Scientist: The target is Baculoviral IAP repeat-containing protein 5: MKVEDIDMTEEEKMFRYNLPEHRLASFNKWPFTSNCTCTPEKMAAAGFYHCPTDQAPDLVKCFVCCKELEGWEPDDDPWKEHESHSASCPFLAHGDSCTMAEFFKTECTRQTIRIMKSAESKIAEFEKFAVDAREELENLVQMNN

The starting minibinder is: SSELIKEEEVEVENKNGKKYRVVIQEYKVKEDGEEYTVFRMRIFEKDGDEVLLQIFLYGFFSEEQKKEIVEMMLEAAKKLTDVLN

Backbone model:
Amino acid sequence: MKVEDIDMTEEEKMFRYNLPEHRLASFNKWPFTSNCTCTPEKMAAAGFYHCPTDQAPDLVKCFVCCKELEGWEPDDDPWKEHESHSASCPFLAHGDSCTMAEFFKTECTRQTIRIMKSAESKIAEFEKFAVDAREELENLVQMNN
Amino acid sequence: SSELIKEEEVEVENKNGKKYRVVIQEYKVKEDGEEYTVFRMRIFEKDGDEVLLQIFLYGFFSEEQKKEIVEMMLEAAKKLTDVLN
């Protein structure tokens, strides 16, 4: 009997892509099927999963660095495009051949980055709130004069 | 479908003395004729119910590897709780 199902937030869905088979399966509607270098197999091996939209049917995303790429051409090399657009991505060091120790080092880096980005966003929200509050106070002073 | 196989809860103290609850869960998952393991680590403040962060690891693991994963998740938790503060 199941006791508890895993919650499937958008972030948790991305974690399932640490298995290359799951990344490969995401490319079932990938537009480049023949006479190309950017095959589903090479896309998955480069750490990408297919996440198309109506505006970007070839949109892909790296499950580690979250870099989004679109506008693919048949002769593009997925690994080289990953390096060129996100050179610091930890996946590029070892790919799917990493040890468990390397995996957790990479995941700690990813989570640290997420924590720092969240803190930056909250600081920006606080600064906007302070600006808006000052403007509202100044408007009230002007109206009362 | 998923089945909870094992759950451990450990208290971790960060470098600033703040305490966190770390919950590590092992699941067996069956999808489309494929059976694999999922480990989930969640970190909470000591008395909190909100997930502060979590890590998943999907794969096919021996029992020896499963023990190593739990140890590595705890090590990761100690490092990550230092950043949370």
């Amino acid at each position: 009997m199941k006791v508890e199902d895993i919650d499937m937030t958008e972030e948790e869905k991305m974690f399932r892509y640490n298995l290359p088979e799951h990344r490969l399966a995401s490319f079932n509607k990938w537009p480049f099927t023949s006479n190309c270098t950017c095959t589903p197999e090479k896309m998955a091996a480069a750490g990408f999963y297919h996440c198309p939209t109506d505006q970007a049917p070839d949109l892909v995303k790296c499950f580690v660095c979250c870099k989004e790429l679109e506008g693919w051409e048949p002769d593009d090399d997925p690994w080289k495009e990953h390096e060129s657009h996100s050179a610091s991505c930890p996946f590029l060091a070892h790919g799917d051949s990493c040890t468990m120790a390397e995996f957790f080092k990479t995941e700690c880096t990813r989570q640290t980055i997420r924590i720092m980005k969240s803190a930056e966003s909250k600081i920006a929200e606080f600064e906007k709130f302070a600006v808006d509050a000052r403007e509202e106070l100044e408007n009230l002073v002007q109206m009362n004069n | 479908s998923s089945e909870l196989i094992k759950e451990e809860e450990v208290e971790v103290e960060n470098k600033n003395g703040k305490k966190y609850r770390v919950v590590i869960q092992e699941y067996k998952v069956k999808e489309d004729g494929e059976e694999y393991t999922v480990f989930r680590m969640r970190i909470f403040e000591k008395d909190g119910d909100e997930v502060l962060l979590q890590i998943f690891l999907y794969g096919f693991f021996s029992e020896e590897q499963k023990k190593e994963i739990v140890e590595m998740m705890l090590e990761a938790a100690k490092k990550l709780t230092d950043v949370l503060n």

Every structure and every effect on binding discussed here is computed rather than measured.

The first design carries Q54N. Binder Gln54, on strand 4, rests against target Glu12 and hydrogen-bonds to it. Does the replacement leave predicted binding intact?

Colleague: No, it impairs it. The variant cannot be placed reliably on the target, so its contacts are unknown. Asparagine has the same amide on a shorter arm, which may not suit this particular arrangement of the interface. Gln54 stays.

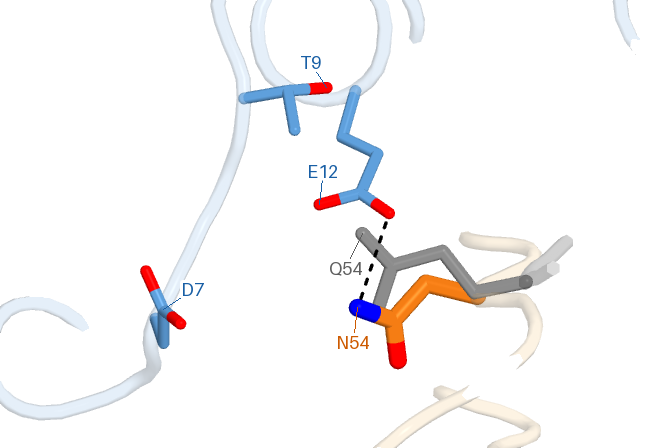
Q54N is shown near target Asp7, Thr9 and Glu12, with the old side chain gray, the new one orange and target residues blue. These views use one predicted model apiece and draw its polar contacts as dashes; a bond that most other predictions lack is treated as absent in the text.

Scientist: Binder Arg40, on strand 3, only grazes target Ile6 and Asp7. Is the R40D variant predicted to bind more tightly than the starting design?

Colleague: No, about as tightly, so it is set aside. Asp40 makes no lasting contact, and the binder shifts. Among other changes, binder Glu34 gains a salt bridge to target Arg16, while binder Gln54 loses its hydrogen bond to target Glu12. Gains and losses may cancel.

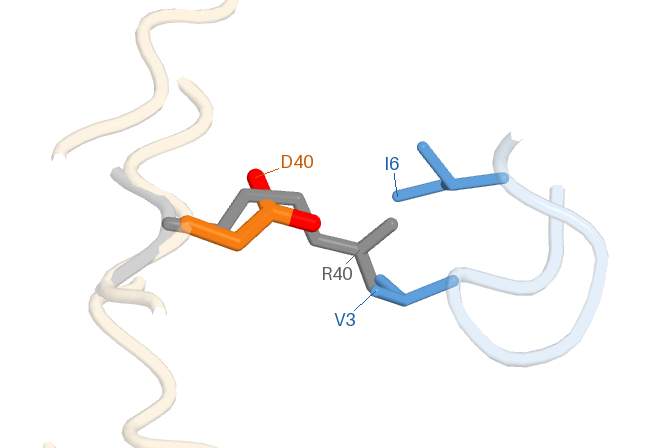
R40D is shown near target Val3 and Ile6, with the old binder laid onto the new pose.

Scientist: Binder Gln65, in the helix, touches target Met100, and binder Leu84, in the tail, touches target Ile115. What do you predict for Q65M with L84Y?

Colleague: Probably weaker engagement, so neither is kept. No dependable model of the complex emerges, and the blame could lie with either replacement or both.

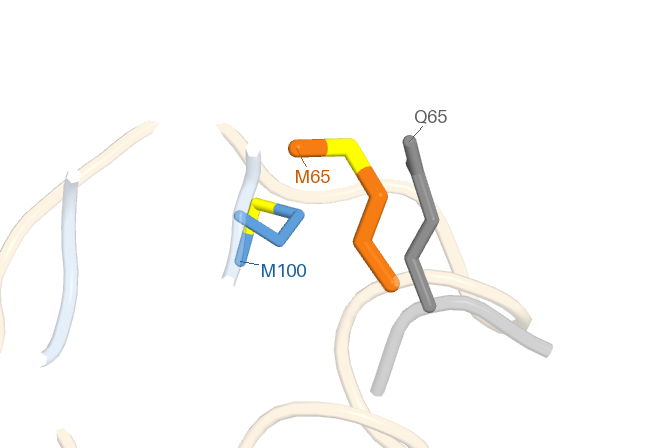
Q65M is shown beside target Met100.

Scientist: Glu68, in the binder's helix, also lies against target Met100. Does E68H leave binding intact?

Colleague: Yes, predicted binding is essentially untouched. His68 only brushes that methionine. Elsewhere, binder Leu52 gains a backbone hydrogen bond to target Arg114, and binder Ile55 loses contact with target Gln111. Position 68 seems to contribute little, and the replacement is not carried forward.

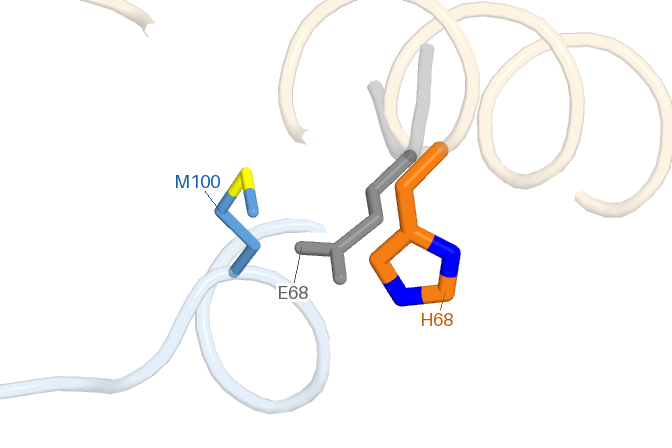
E68H is shown beside target Met100.

Scientist: Binder Val29, on strand 2, just reaches target Ile6. Does the V29M design bind more tightly than the best design so far?

Colleague: No, it is predicted to bind about as tightly. Met29 finds no stable partner, and binder Glu68 comes away from target Met100. A longer nonpolar chain presumably adds little without a surface to settle on. Val29 stays.

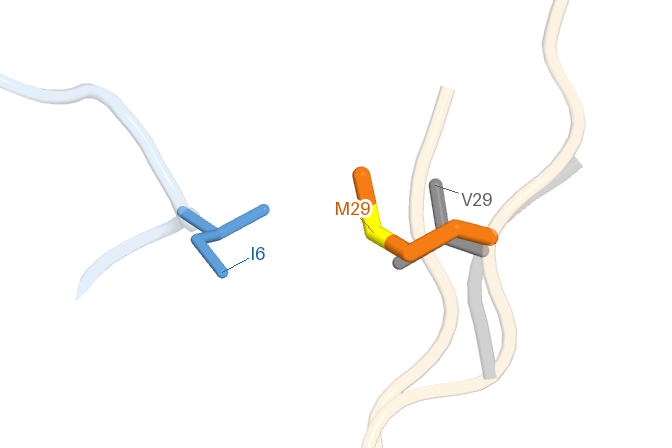
V29M is shown beside target Ile6.

Scientist: On the same strand, binder Tyr27 leans on target Ile6. What should Y27K do to engagement?

Colleague: Probably no change. Lys27 has no consistent contact, binder Gln54 loses its hydrogen bond to target Glu12, and binder Ile55 leaves target Gln111. The ring's contact appears dispensable here, but lysine offers no advantage and is not adopted.

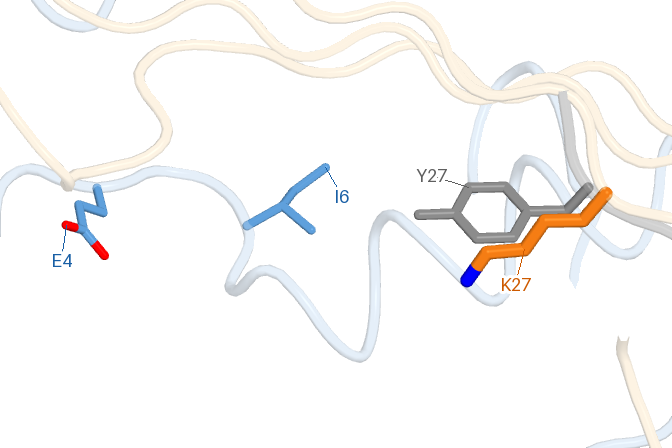
Y27K is shown near target Glu4 and Ile6.

Scientist: Binder Ser2, on strand 1, hydrogen-bonds to the backbone of target Glu4, while binder Phe61, in a loop, has no regular target contact. Does S2K with F61L leave binding intact?

Colleague: No, the pair is predicted to impair binding and is dropped. Losing the serine's hydroxyl could matter, but the binder's placement is uncertain and the two effects cannot be separated.

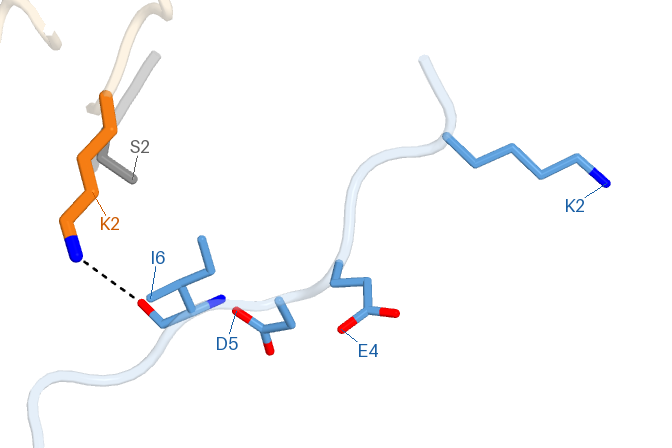
S2K is shown near target Lys2, Glu4, Asp5 and Ile6.

Scientist: Binder Glu31, on strand 2, forms a salt bridge with target Arg16. Does the E31F design bind more tightly than the best design so far?

Colleague: No, less tightly in the prediction, with no trustworthy bound arrangement. Phenylalanine cannot supply the negative charge that pairs with arginine, which may explain the loss. The starting design still stands.

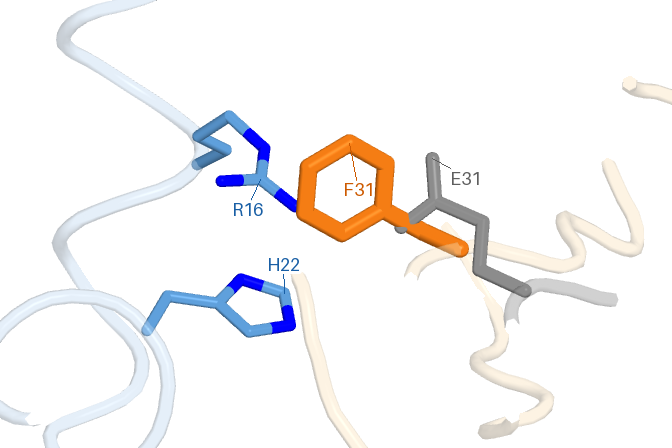
E31F is shown near target Arg16 and His22, with the variant laid onto the earlier design's pose.

Scientist: Binder Tyr58, on strand 4, lies against target Phe15, Arg16 and Leu19, with a backbone hydrogen bond to target Asn18. What is the expected consequence of Y58E?

Colleague: Probably stronger engagement, making this the best design so far. Glu58 merely skims target Leu19. Binder Leu52 gains a backbone hydrogen bond to target Arg114, while binder Ile55 and Glu68 lose contact with target Gln111 and Met100, respectively. That hydrogen bond also appears with E68H without benefit, so the contacts do not readily explain the gain. Perhaps removing the bulky ring lets the strand settle better.

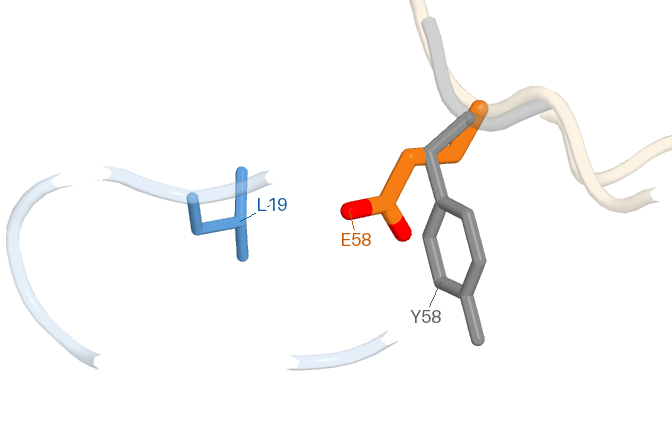
Y58E is shown near target Leu19, with the old binder laid onto the new pose.

Scientist: So binder Leu52, on strand 4, now bonds to target Arg114, and Leu80, in the binder's helix, touches target Cys108 and Gln111. Does adding L52K and L80V leave binding intact?

Colleague: No, predicted binding is badly impaired, and the complex has no reliable geometry. Valine is shorter and less suited to a helix, and lysine may bring positive charge near the target's arginine. Either could be responsible, and both leucines stay.

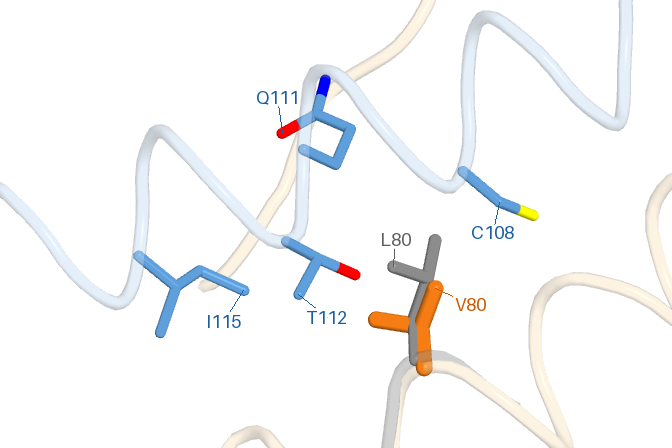
L80V is shown near target Cys108, Gln111, Thr112 and Ile115, with the variant laid onto the earlier design's pose.

Scientist: In the best design so far, binder Val38 on strand 3 has no persistent contact, and binder Phe56 on strand 4 meets target Phe15. Does a design with V38L and F56M bind more tightly?

Colleague: Yes, it is predicted to, and both replacements join Y58E. Leu38 lightly touches target Ile6, and Met56 keeps the contact with target Phe15. Leucine's extra reach or methionine's flexibility may improve the nonpolar fit, though neither can be credited alone.

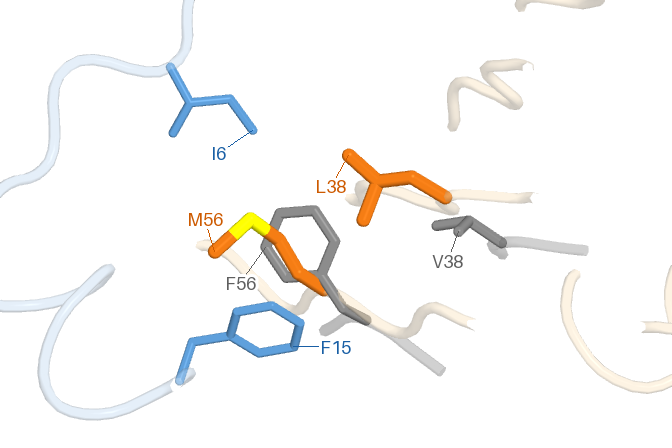
F56M and V38L are shown near target Ile6 and Phe15.

Scientist: Binder Gln54 now sits against target Met8 and has a backbone hydrogen bond to target Gln111. What do you predict for Q54N in this setting?

Colleague: Probably stronger engagement, and this becomes the best design so far. Asn54 keeps the backbone bond, hydrogen-bonds to target Glu11 and rests against target Glu12. Binder Ser2 and Leu38 pick up target Ile6 and Phe15, respectively, and binder Arg40 bonds to the backbone of target Asp7, although binder Gln65 and Leu84 lose contacts. The same replacement hurts the starting design, so the shorter amide seems to fit only once nearby replacements have reshaped the interface.

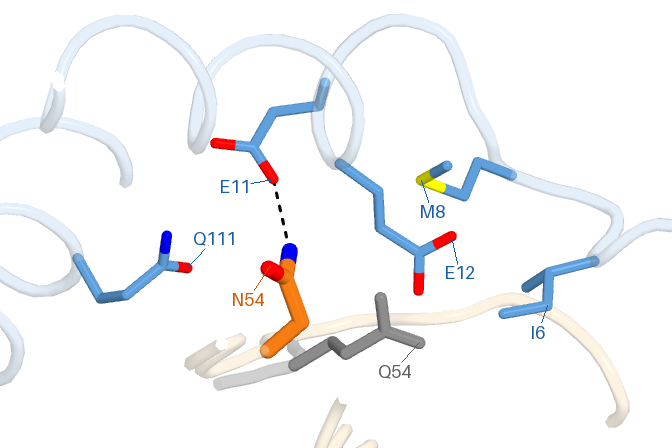
Q54N is shown near target Ile6, Met8, Glu11, Glu12 and Gln111.

Scientist: Besides that bond to target Asp7, binder Arg40 has a salt bridge with target Glu12. Does R40H leave binding intact?

Colleague: No, it severely impairs predicted binding, so Arg40 stays. His40 has no firm contact, and binder Ser2, Leu38 and Met56 each lose packing. Histidine is shorter and mostly neutral, so it probably cannot serve this acidic patch. The earlier tolerance of R40D comes in a design where the arginine is hardly engaged.

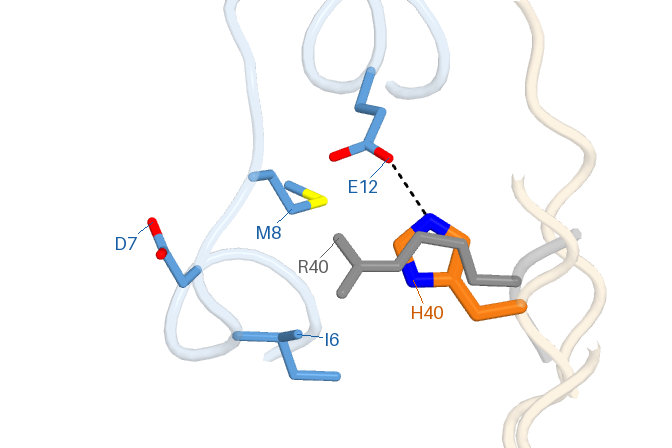
R40H is shown near target Ile6, Asp7, Met8 and Glu12.

Scientist: Binder Met56 nestles among target Met8, Glu12 and Phe15. Does the M56H variant bind more tightly than the best design so far?

Colleague: No, far less tightly by prediction, and its position on the target is unresolved. This spot accepts phenylalanine or methionine, so histidine's polar ring is probably a poor match for a largely greasy surface. Met56 stays.

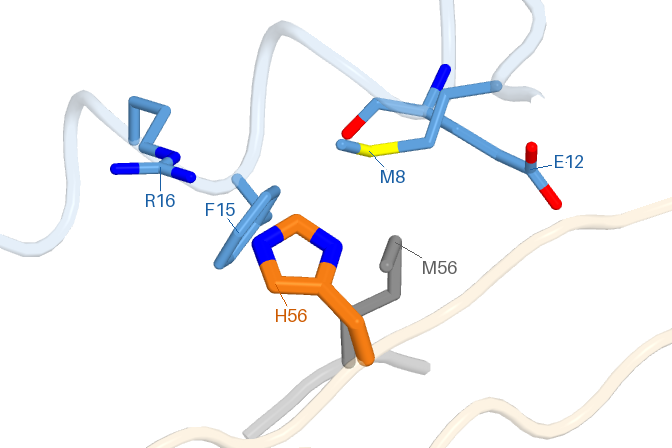
M56H is shown near target Met8, Glu12, Phe15 and Arg16, with the variant laid onto the earlier design's pose.

Scientist: Met72, in the binder's helix, covers target Met100, Ala101 and Phe104. How is M72L expected to affect engagement?

Colleague: Probably no change. Leu72 gives up target Ala101 but holds Met100 and Phe104, which suggests that nonpolar cover for those larger side chains is enough. With nothing gained, Met72 remains.

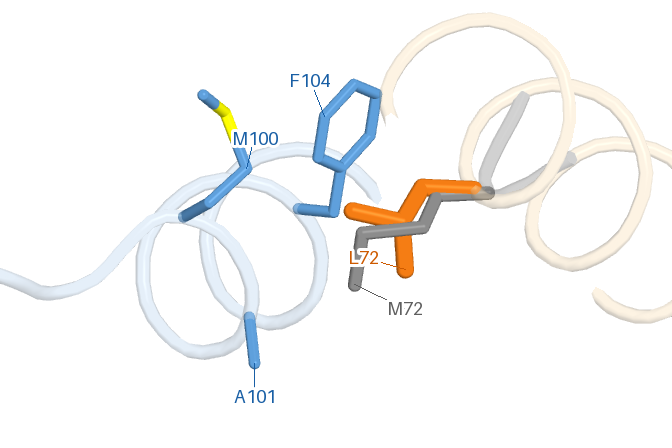
M72L is shown near target Met100, Ala101 and Phe104.

Scientist: Binder Arg42, on strand 3, hydrogen-bonds to the backbone of target Asp7 and forms a salt bridge with target Glu12. Does R42D leave binding intact?

Colleague: No, modelled binding drops sharply. Asp42 has no stable hold on the target, the binder shifts, and its Ser2, Tyr27 and Leu38 lose packing, although its Gln65 regains target Met100. A short, negative side chain probably both loses the arginine's bonds and is repelled by the acidic patch. Arg42 stays.

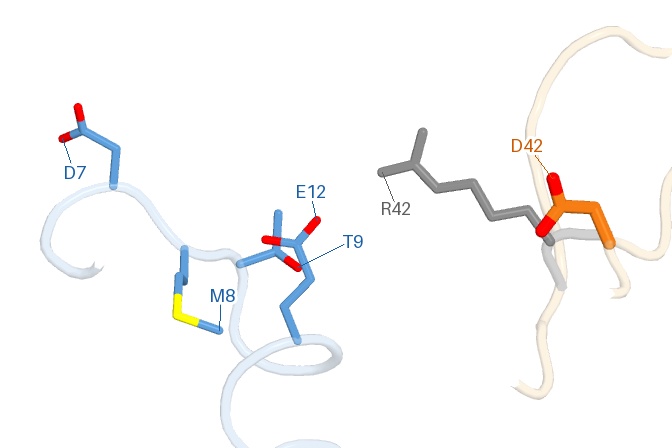
R42D is shown near target Asp7, Met8, Thr9 and Glu12.

Scientist: Binder Glu58 now rests on target Phe15, and binder Met72 still covers target Met100, Ala101 and Phe104. Does a design with E58A and M72E bind more tightly than the best design so far?

Colleague: No, it is predicted to bind much less tightly and is discarded. Ala58 scarcely reaches target Phe15, while Glu72 still lies on target Met100 and Phe104. Putting a charge against that nonpolar patch is plausibly costly, but trimming position 58 could contribute too.

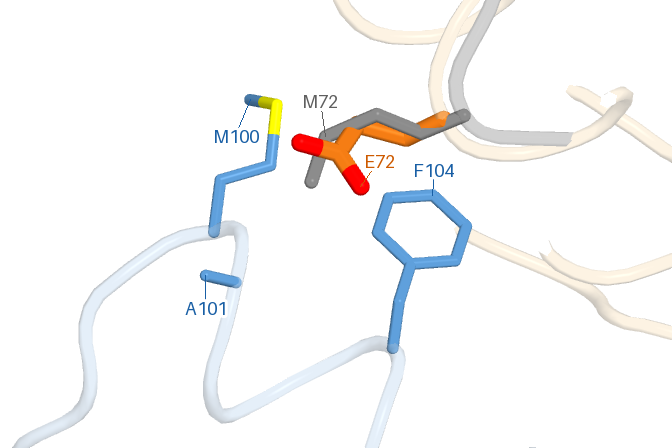
M72E is shown near target Met100, Ala101 and Phe104.

Scientist: Binder Asn54 hydrogen-bonds to target Glu11, touches target Glu12 and has its backbone bond to target Gln111. What do you predict for N54R?

Colleague: Probably much weaker engagement, so Asn54 stays. Arg54 keeps the backbone bond and forms salt bridges with target Glu11 and Glu12. However, binder Arg42 loses its bonds to target Asp7 and Glu12, and binder Leu38 leaves target Phe15. The new arginine seems to compete with a better-placed one, so its salt bridges may cost more than they bring.

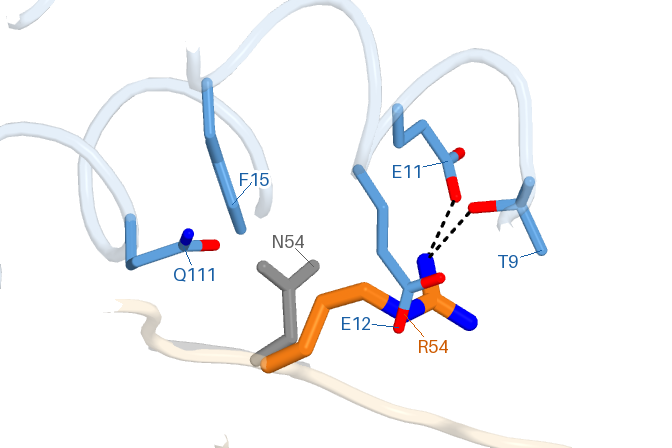
N54R is shown near target Thr9, Glu11, Glu12, Phe15 and Gln111.

Scientist: Which design comes out best overall?

Colleague: The one carrying V38L, Q54N, F56M and Y58E. It is predicted to bind far better than the start, and its interface is modelled with confidence. Its sequence is: SSELIKEEEVEVENKNGKKYRVVIQEYKVKEDGEEYTLFRMRIFEKDGDEVLLNIMLEGFFSEEQKKEIVEMMLEAAKKLTDVLN

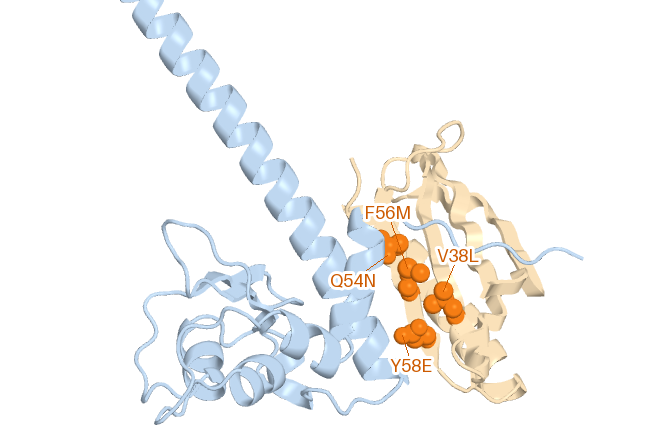
The whole final complex is shown with the target pale blue, the binder pale orange and the side chains that differ from the start as orange spheres.

Scientist: What does this target want from a binder?

Colleague: The predictions favor a strand held by backbone hydrogen bonds from binder positions 52 and 54 to target Arg114 and Gln111. Beside it, they favor arginines at binder positions 40 and 42, reaching target Glu12 and the backbone of Asp7. Binder position 54 does best with a small amide facing target Glu11, but only in the design that already has Leu38, Met56 and Glu58.

Much of the remaining interface is nonpolar. Binder Leu38 and Met56 meet target Phe15, with glutamate preferred over bulky tyrosine at nearby position 58. Binder Ile55, Leu57, Ile69, Met72 and Met73 cover the patch formed by target Met100, Phe103 and Phe104, and leucine serves about equally at 72.

The predictions argue against replacing the engaged arginines with shorter neutral or acidic residues, crowding them with another at 54, or putting a polar ring at 56. Swapping binder Glu31 for an aromatic residue is unfavorable in the starting design, and a charge at 72 is suspect, though it appears only alongside another replacement.